The target is an HxlR family transcriptional regulator from Alphaproteobacteria, possibly a single domain of the full protein.

Target sequence: MPDLSDQPCLIARSLALVGDAWSMLILRDAHAGLTRFDEFRKSLGIAPTILTRRLSALTDEGLLEKRRYSERPPRDEYVLTEAGRDFLPVLFSIGAWGRKHRNKNGVTRFFDAETGTEIDPVTIDRTTGAPIGTRPIRIAAPE

The starting design, a 64-residue minibinder: SLAGRPQIVMRARDGDDEYNVYAQEDDDGVIHFFFALLDEPDDLNPLDDDDPVVAEARAIIAAQ

Backbone model:
């Protein structure tokens, strides 16, 4: 069976790294400003051993980087890299889908901090300006 | 046993700071180590595998 990281499908390749719920939620919390192990642990209710493994994987794959913030005893933060910061629109797209199809009660809302307007994300094709899903799609084999 | 919640293995000191060392076994049988300062017991932090205190904690576990 091929490894997901070797698939010609970029979604499959991405899921090899971010395809579990904990990794996605860690990235959500990192974008919300959490950087310390215990902040993630308390926010997620995640077992420490699972958190250690997920933070290691995200660090090894370049979405987070460790930075020392205390020397005695030594403690590290986990800070978003450029690749990690680029994941924010993906998180917002998951949230937009969930607001439409999984909204029950009291959901978190996100606002532009400068304008005060609520963020209403949509994914568009840069070339046509059309929302993804409104024009027919043809899939082509890799070259 | 170590498969449940993190369990205290030992107390350690780094200068004036005292802390408890915890161990927890993951689903693959790998033991992970953590610490929390005595005055910040709710602030759990991972320990690096090459930290000398981890070698000491492993020796304590092995003696049990």
């Amino acid at each position: 069976m091929p490894d997901l990281s070797d698939q010609p499908c970029l979604i499959a390749r991405s899921l090899a790294l971010v395809g579990d719920a904990w990794s996605m939620l860690i990235l959500r919390d990192a974008h919300a400003g959490l950087t310390r192990f215990d902040e993630f642990r308390k926010s997620l209710g995640i077992a420490p051993t699972i958190l250690t493994r997920r933070l290691s994987a995200l660090t090894d794959e370049g979405l987070l980087e460790k930075r020392r913030y205390s020397e005695r005893p030594p403690r590290d933060e986990y800070v978003l890299t450029e690749a990690g910061r680029d994941f924010l629109p993906v998180l917002f797209s998951i949230g937009a889908w969930g607001r439409k199809h999984r909204n029950k009660n009291g959901v978190t809302r996100f606002f532009d901090a400068e304008t005060g307007t609520e963020i209403d994300p949509v994914t568009i094709d840069r070339t046509t300006g059309a929302p993804i899903g409104t024009r027919p799609i043809r899939i082509a084999a890799p070259e | 046993s170590l498969a449940g919640r993190p369990q205290i293995v030992m107390r350690a000191r780094d200068g004036d700071d005292e802390y408890n060392v915890y161990a927890q076994e993951d689903d693959d049988g790998v033991i992970h180590f953590f610490f929390a300062l005595l005055d910040e017991p709710d602030d759990l932090n991972p320990l690096d595998d090459d930290d000398p205190v981890v070698a000491e904690a492993r020796a304590i576990i092995a003696a049990q």

The site has a helical side, including target Phe37, Asp38, Arg41, Lys42, Pro48, Thr49, Thr52 and Arg53, and a side where strands flank the loop of Arg72, Pro73 and Pro74. The binder meets it with its second and third strands and the loop that follows them. All structures and effects on binding described here come from computation, with no experiment behind them. Each trial is compared with the reference, the best design up to that point.

## Trial 1: Positions 43 and 45

Asp43Tyr + Asn45Glu is predicted to be harmless, and the reference stands. Binder Asp43 forms a salt bridge with target Arg75 but lies near the like charge of target Asp38. Tyrosine packs against both, so removing an attraction and a repulsion together may even out. Binder Glu45 rests on target Arg75 as the asparagine does.

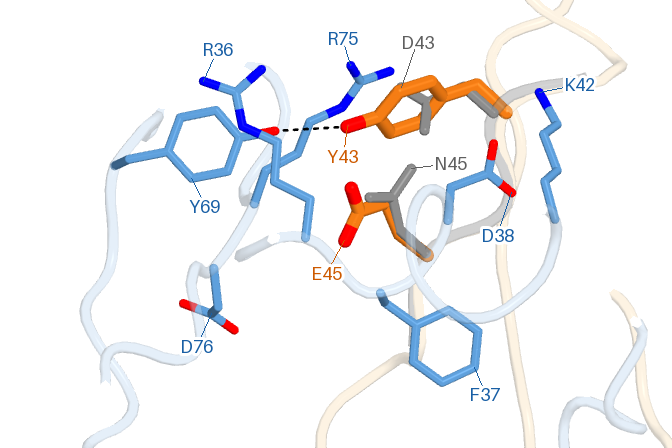
Asp43Tyr + Asn45Glu, with old side chains gray, new ones orange and target residues, including Asp38 and Arg75, blue. These views use one predicted model apiece and draw its polar contacts as dashes; only those that persist from model to model count as bonds in the text.

## Trial 2: Position 26

Asp26Trp is predicted to diminish binding severely and is dropped. On the binder's second strand, the aspartate packs against target Thr49 and pairs with target Arg53. Tryptophan removes the charge and adds bulk, either of which could matter, but the variant cannot be placed reliably, so its contacts are unknown.

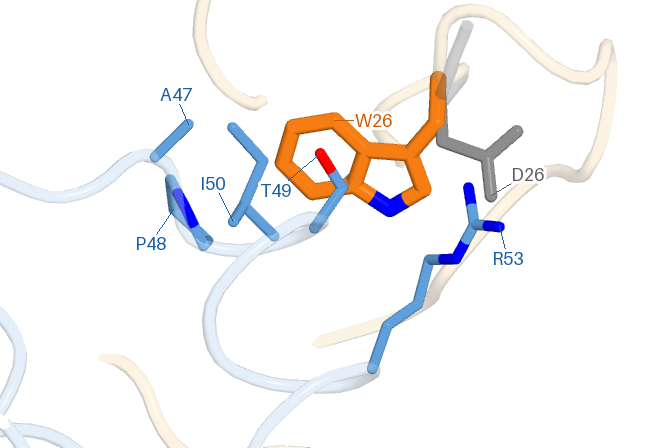
Asp26Trp laid onto the earlier design's pose, near target Thr49 and Arg53.

## Trial 3: Position 32

His32Phe brings a predicted gain and becomes the reference. On the binder's third strand, histidine lies against target Thr49 and Arg53; phenylalanine keeps both and also reaches Thr52. A nonpolar ring probably suits the threonine methyl groups and the arginine's aliphatic stem. The gain comes even though binder Asp28 loses its salt bridge to target Arg53 and binder Phe34 leaves target Thr49.

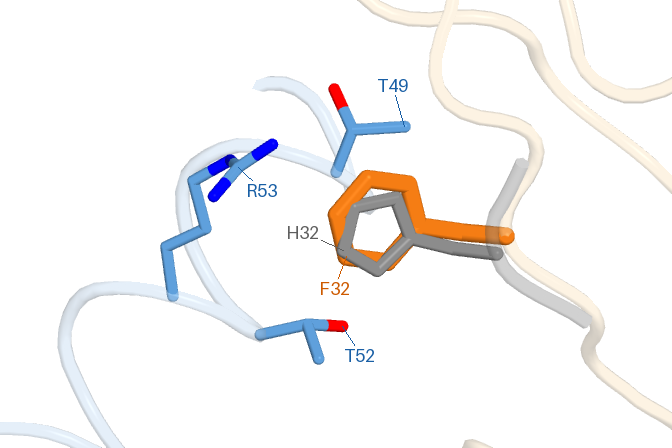
His32Phe with target Thr49, Thr52 and Arg53.

## Trial 4: The amino terminus

Ser1Asp leaves predicted affinity about the same and is not kept. Neither side chain makes a lasting contact with the target, so the added charge has no evident partner.

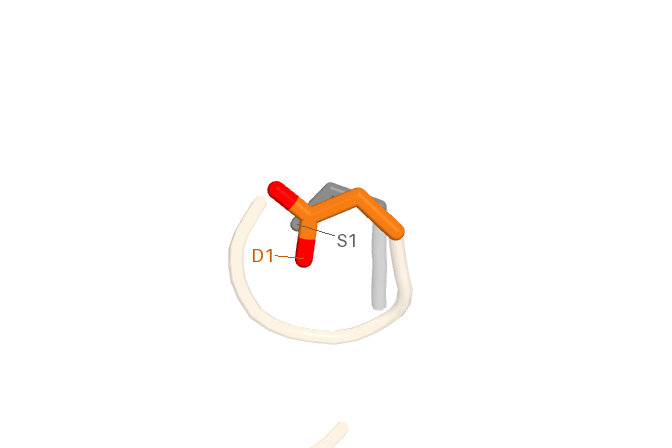
Ser1Asp, with no target residue close enough to draw.

## Trial 5: Positions 6 and 35

Pro6Ile + Phe35Arg is predicted to be harmful and is set aside. Binder position 6 only grazes target Pro48 either way. Binder Phe35 packs against target Pro73 and Arg75, whereas arginine keeps Pro73, hydrogen-bonds to the Pro74 backbone and brings a positive charge beside Arg75. That repulsion may outweigh the new bond, though neither mutation is tested alone.

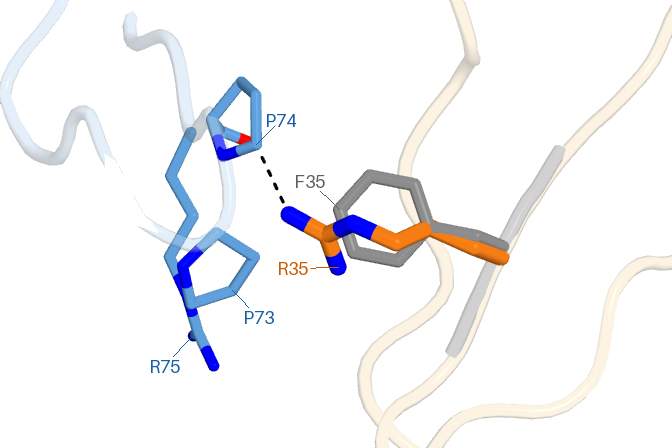
Phe35Arg with target Pro73, Pro74 and Arg75.

## Trial 6: Position 19

Tyr19Asp gives a large predicted loss and is discarded. The tyrosine, on the binder's second strand, lies against target Pro73, which the short aspartate hardly reaches. Aromatic rings pack well on proline, and replacing that surface with a carboxylate that prefers water is the likely cost.

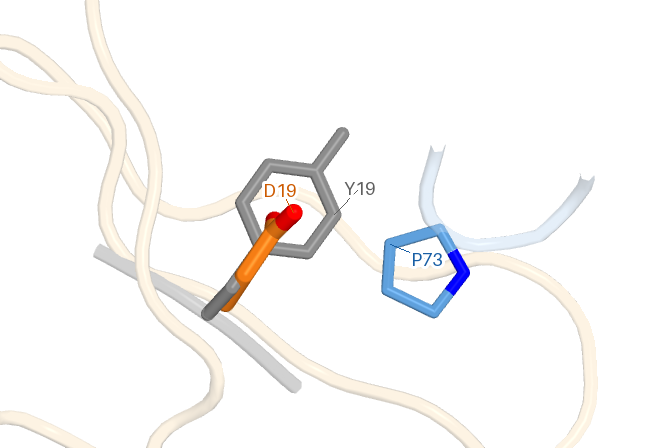
Tyr19Asp beside target Pro73.

## Trial 7: Position 34

With Phe34Ile, predicted affinity decreases sharply, so the phenylalanine stays. From the binder's third strand its ring spans target Phe37 and Pro48. Isoleucine holds only Pro48, and binder Leu44 loses its own contact with that proline. Hydrophobicity alone seems insufficient without the reach and flat face of the ring.

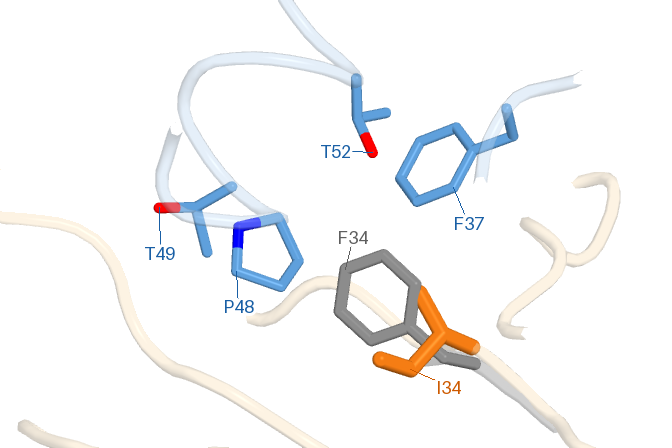
Phe34Ile with target Phe37, Pro48, Thr49 and Thr52.

## Trial 8: Positions 17 and 34

The predicted effect of Asp17Asn + Phe34Ala is negative, and the pair is rejected. Binder Asn17 gains a hydrogen bond to the backbone of target Arg72, but Ala34 gives up the packing on target Phe37 and Pro48, the more plausible source of the loss. Binder Phe32 takes up those contacts while leaving target Arg53, which may partly cushion the change.

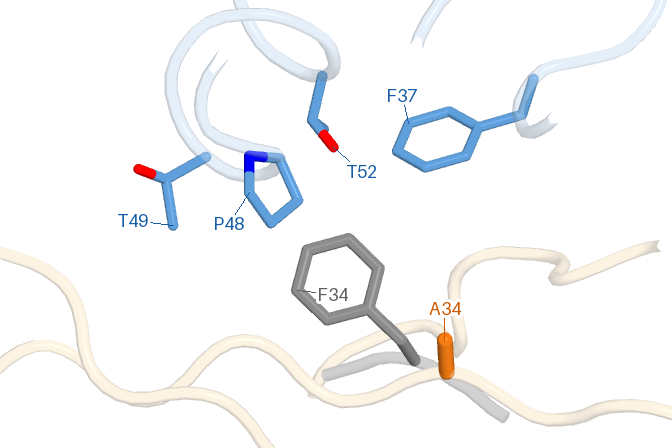
Phe34Ala facing target Phe37 and Pro48.

## Trial 9: Positions 32 and 45

Phe32His + Asn45His is predicted to be very harmful and is not kept. The binder adopts a different pose: its residue 32 moves from target Thr49, Thr52 and Arg53 to Pro73, and its residue 45 from target Arg75 to Phe37 and Thr52. Because the starting design holds the original pose with His32, the rearrangement points to His45, although the contacts do not reveal why.

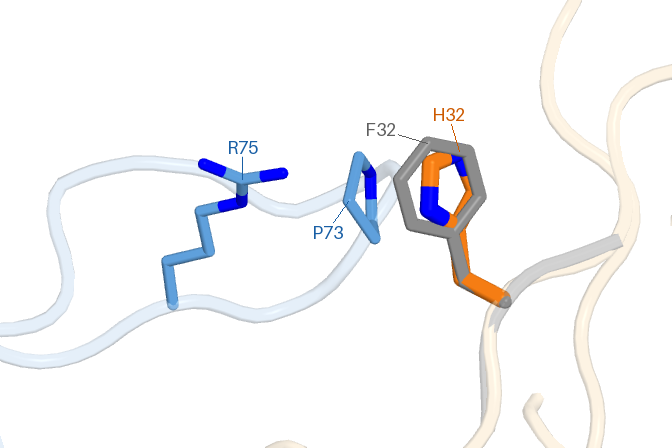
Phe32His, with the old binder laid onto the new pose, near target Pro73 and Arg75.

## Trial 10: Positions 34 and 35

Phe34Ser + Phe35Leu is predicted to diminish binding, and the reference holds. Binder Leu35 preserves the packing on target Pro73 and Arg75, but the small, polar Ser34 has no stable partner. Binder Phe32 again fills in at target Phe37 and Pro48, while binder Asp26 loses target Thr49 and Arg53. The missing ring at 34 is a reasonable suspect, though leucine may contribute.

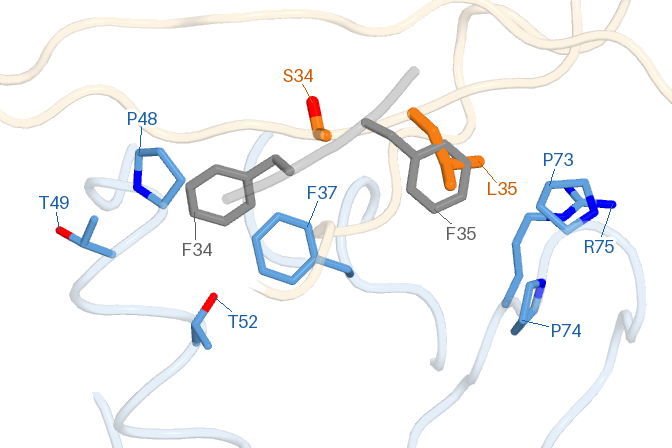
Phe34Ser + Phe35Leu with target Phe37, Pro48, Pro73 and Arg75.

## Trial 11: Positions 17 and 51

Asp17Asn + Asp51Leu is predicted to boost binding, and both mutations join Phe32 in the reference. On the binder's second strand, Asp17 only brushes target Arg72, whereas asparagine hydrogen-bonds to its backbone, plausibly because an amide can donate a bond that a carboxylate cannot. In the binder's loop, Leu51 just reaches target Pro74, where aspartate has no persistent contact.

Elsewhere, binder Phe34 regains target Thr49, while binder Leu37 loosens from target Pro73 and binder Asp48 loses its salt bridge to target Lys66. Neither mutation appears alone, so the credit belongs to the pair.

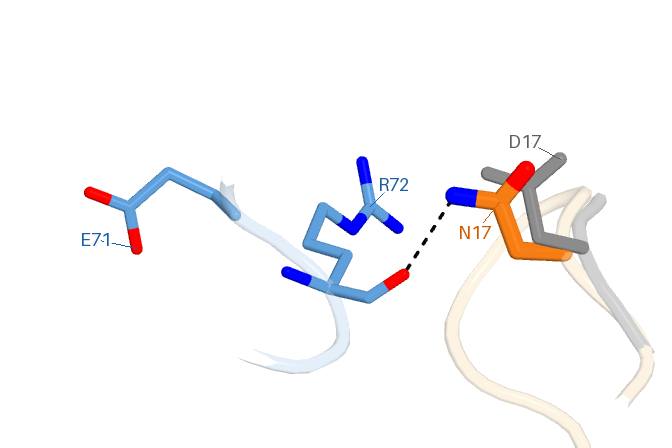
Asp17Asn with target Glu71 and Arg72.

## Trial 12: Positions 37 and 44

Leu37Phe + Leu44Glu produces a predicted loss and is dropped. The new phenylalanine packs more fully than leucine against target Pro73 and Arg75. Binder Glu44 keeps the backbone hydrogen bond to target Asp38 but trades packing on Pro48 for a salt bridge with Arg41. A salt bridge between binder Glu40 and target Arg75 also disappears. The new contacts apparently fail to repay these losses, and either mutation could be responsible.

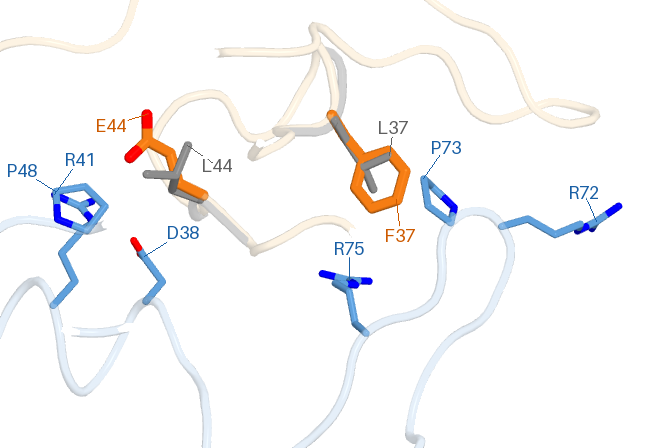
Leu37Phe + Leu44Glu with target Arg41, Pro48, Pro73 and Arg75.

## Trial 13: Position 42

Asp42Ser is predicted to be neutral and is not adopted. The aspartate's backbone hydrogen bond to target Lys42 gives way to glancing contacts with target Asp38, Arg41 and Lys42. The carboxylate in this part of the binder's loop seems to contribute little.

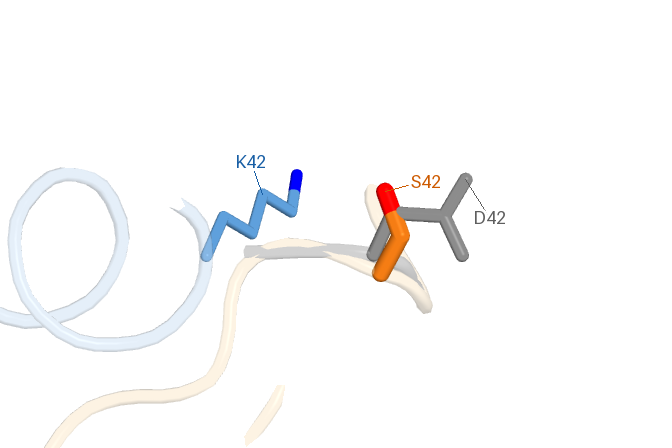
Asp42Ser beside target Lys42.

## Trial 14: Positions 49 and 60

Asp49Asn + Ile60Val makes no appreciable difference to predicted binding, so the reference is unchanged. Binder position 49 is in a loop and 60 in the helix, and neither engages the target steadily before or after.

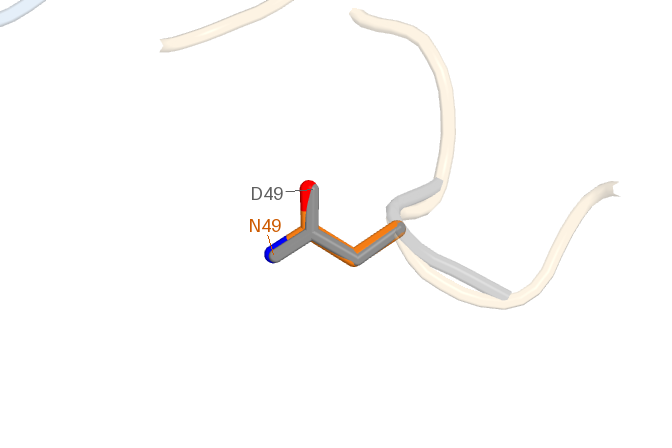
Asp49Asn, with no target residue near enough to show.

## Trial 15: Position 59

Ala59Glu is predicted to be harmless but is not carried forward. This position on the binder's helix has no lasting target contact with either side chain, so the extra acid presumably gains nothing from the basic site.

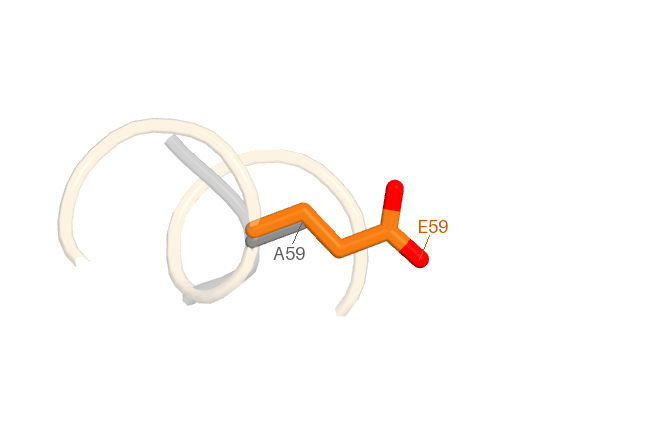
Ala59Glu, with no target residue within drawing distance.

## Trial 16: Position 35

The predicted effect of Phe35Trp is strongly negative, and phenylalanine is retained. Tryptophan still packs against target Pro73 and Arg75, but binder Tyr19, Phe34 and Glu40 lose their contacts with target Pro73, Thr49 and Arg75, respectively. The larger ring probably fits only by displacing its neighbours, and restoring binder Asp48's salt bridge to target Lys66 does not compensate.

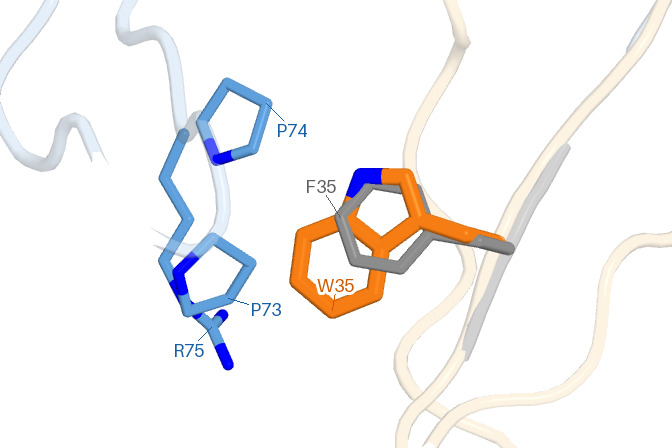
Phe35Trp with target Pro73, Pro74 and Arg75.

## Trial 17: Positions 24 and 42

With Gln24Met + Asp42Glu, predicted affinity is essentially unchanged, as is the reference. Binder Met24 keeps glutamine's contact with target Thr49 and adds Pro48, without evident benefit. Binder Glu42 preserves the backbone hydrogen bond to target Lys42, as one might expect of so conservative a change.

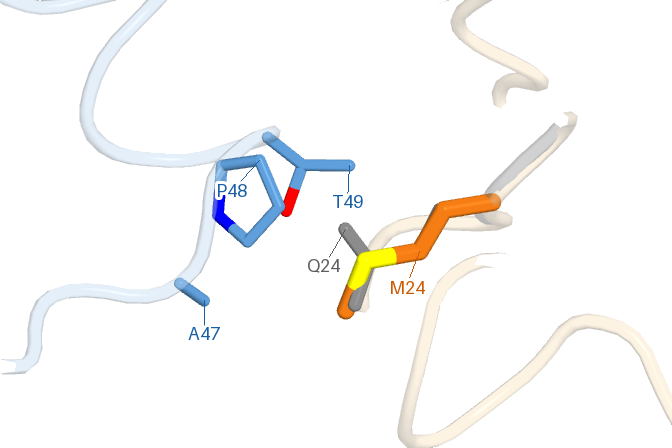
Gln24Met with target Ala47, Pro48 and Thr49.

## Trial 18: Positions 15 and 46

Gly15Glu + Pro46Tyr causes a large predicted loss and is rejected. Binder Glu15 forms a salt bridge with target Arg72, which glycine scarcely meets, and binder Tyr46 adds target Thr52 to proline's contact with Phe37. Binder Phe34 loses target Thr49, but overall the contacts do not explain the result. Glycine and proline both shape loops, so replacing either may strain the binder's backbone.

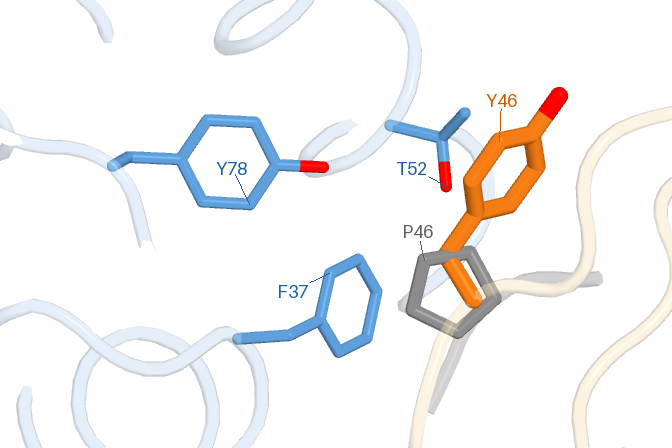
Pro46Tyr with target Phe37, Thr52 and Tyr78.

## Trial 19: Position 44

Leu44Gln is predicted to diminish binding, so leucine stays. Glutamine retains the backbone hydrogen bond to target Asp38 and adds a hydrogen bond to Arg41, but gives up Pro48. This echoes the glutamate variant, now without a second mutation, and suggests that nonpolar packing here is worth more than a polar link to target Arg41.

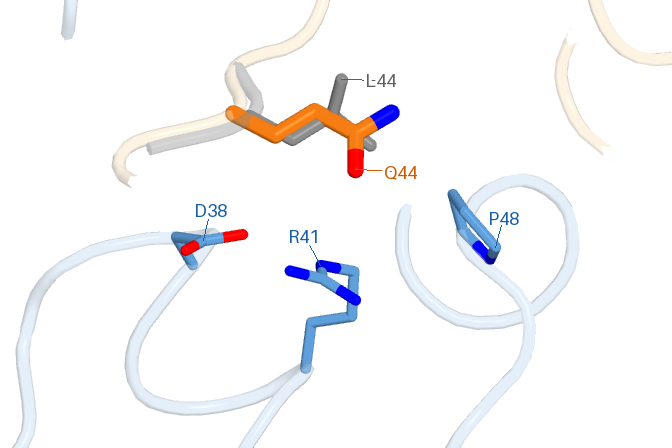
Leu44Gln with target Asp38, Arg41 and Pro48.

## The final design

The best design comes from trial 11 and carries Asp17Asn + His32Phe + Asp51Leu, a large predicted gain over the start, with a confidently modelled interface.

Final sequence: SLAGRPQIVMRARDGDNEYNVYAQEDDDGVIFFFFALLDEPDDLNPLDDDLPVVAEARAIIAAQ

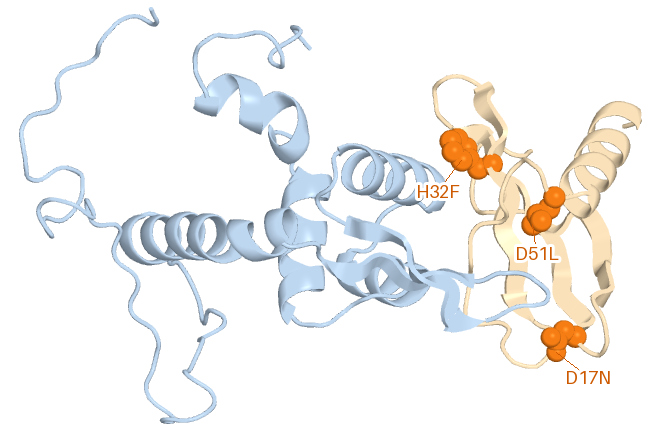
The whole final complex, with the target pale blue, the binder pale orange and the side chains that differ from the start as orange spheres.

## What this target wants

On the helical side, the predictions favor nonpolar packing: binder Phe32 over target Thr49, Thr52 and Arg53, binder Phe34 across target Phe37 and Pro48, and binder Leu44 against that same proline. They also favor keeping the small, acidic binder Asp26 beside target Arg53, though tryptophan is the only alternative tried.

At the target's loop, they favor binder Tyr19 and Phe35 against target Pro73, together with the pairing of binder Asn17, which bonds to the backbone of target Arg72, and binder Leu51. Binder positions 1, 24, 42, 43, 49, 59 and 60 tolerate the changes tried.

In the binder, the predictions argue against losing the rings at 19 or 34, tryptophan at 26 or 35, and polar residues at 44. Paired mutations also cast doubt on arginine at 35, histidine at 45, and replacing Gly15 and Pro46 together. Although the site is rich in arginine, a new salt bridge or hydrogen bond is generally not predicted to make up for disturbing well-fitted nonpolar packing.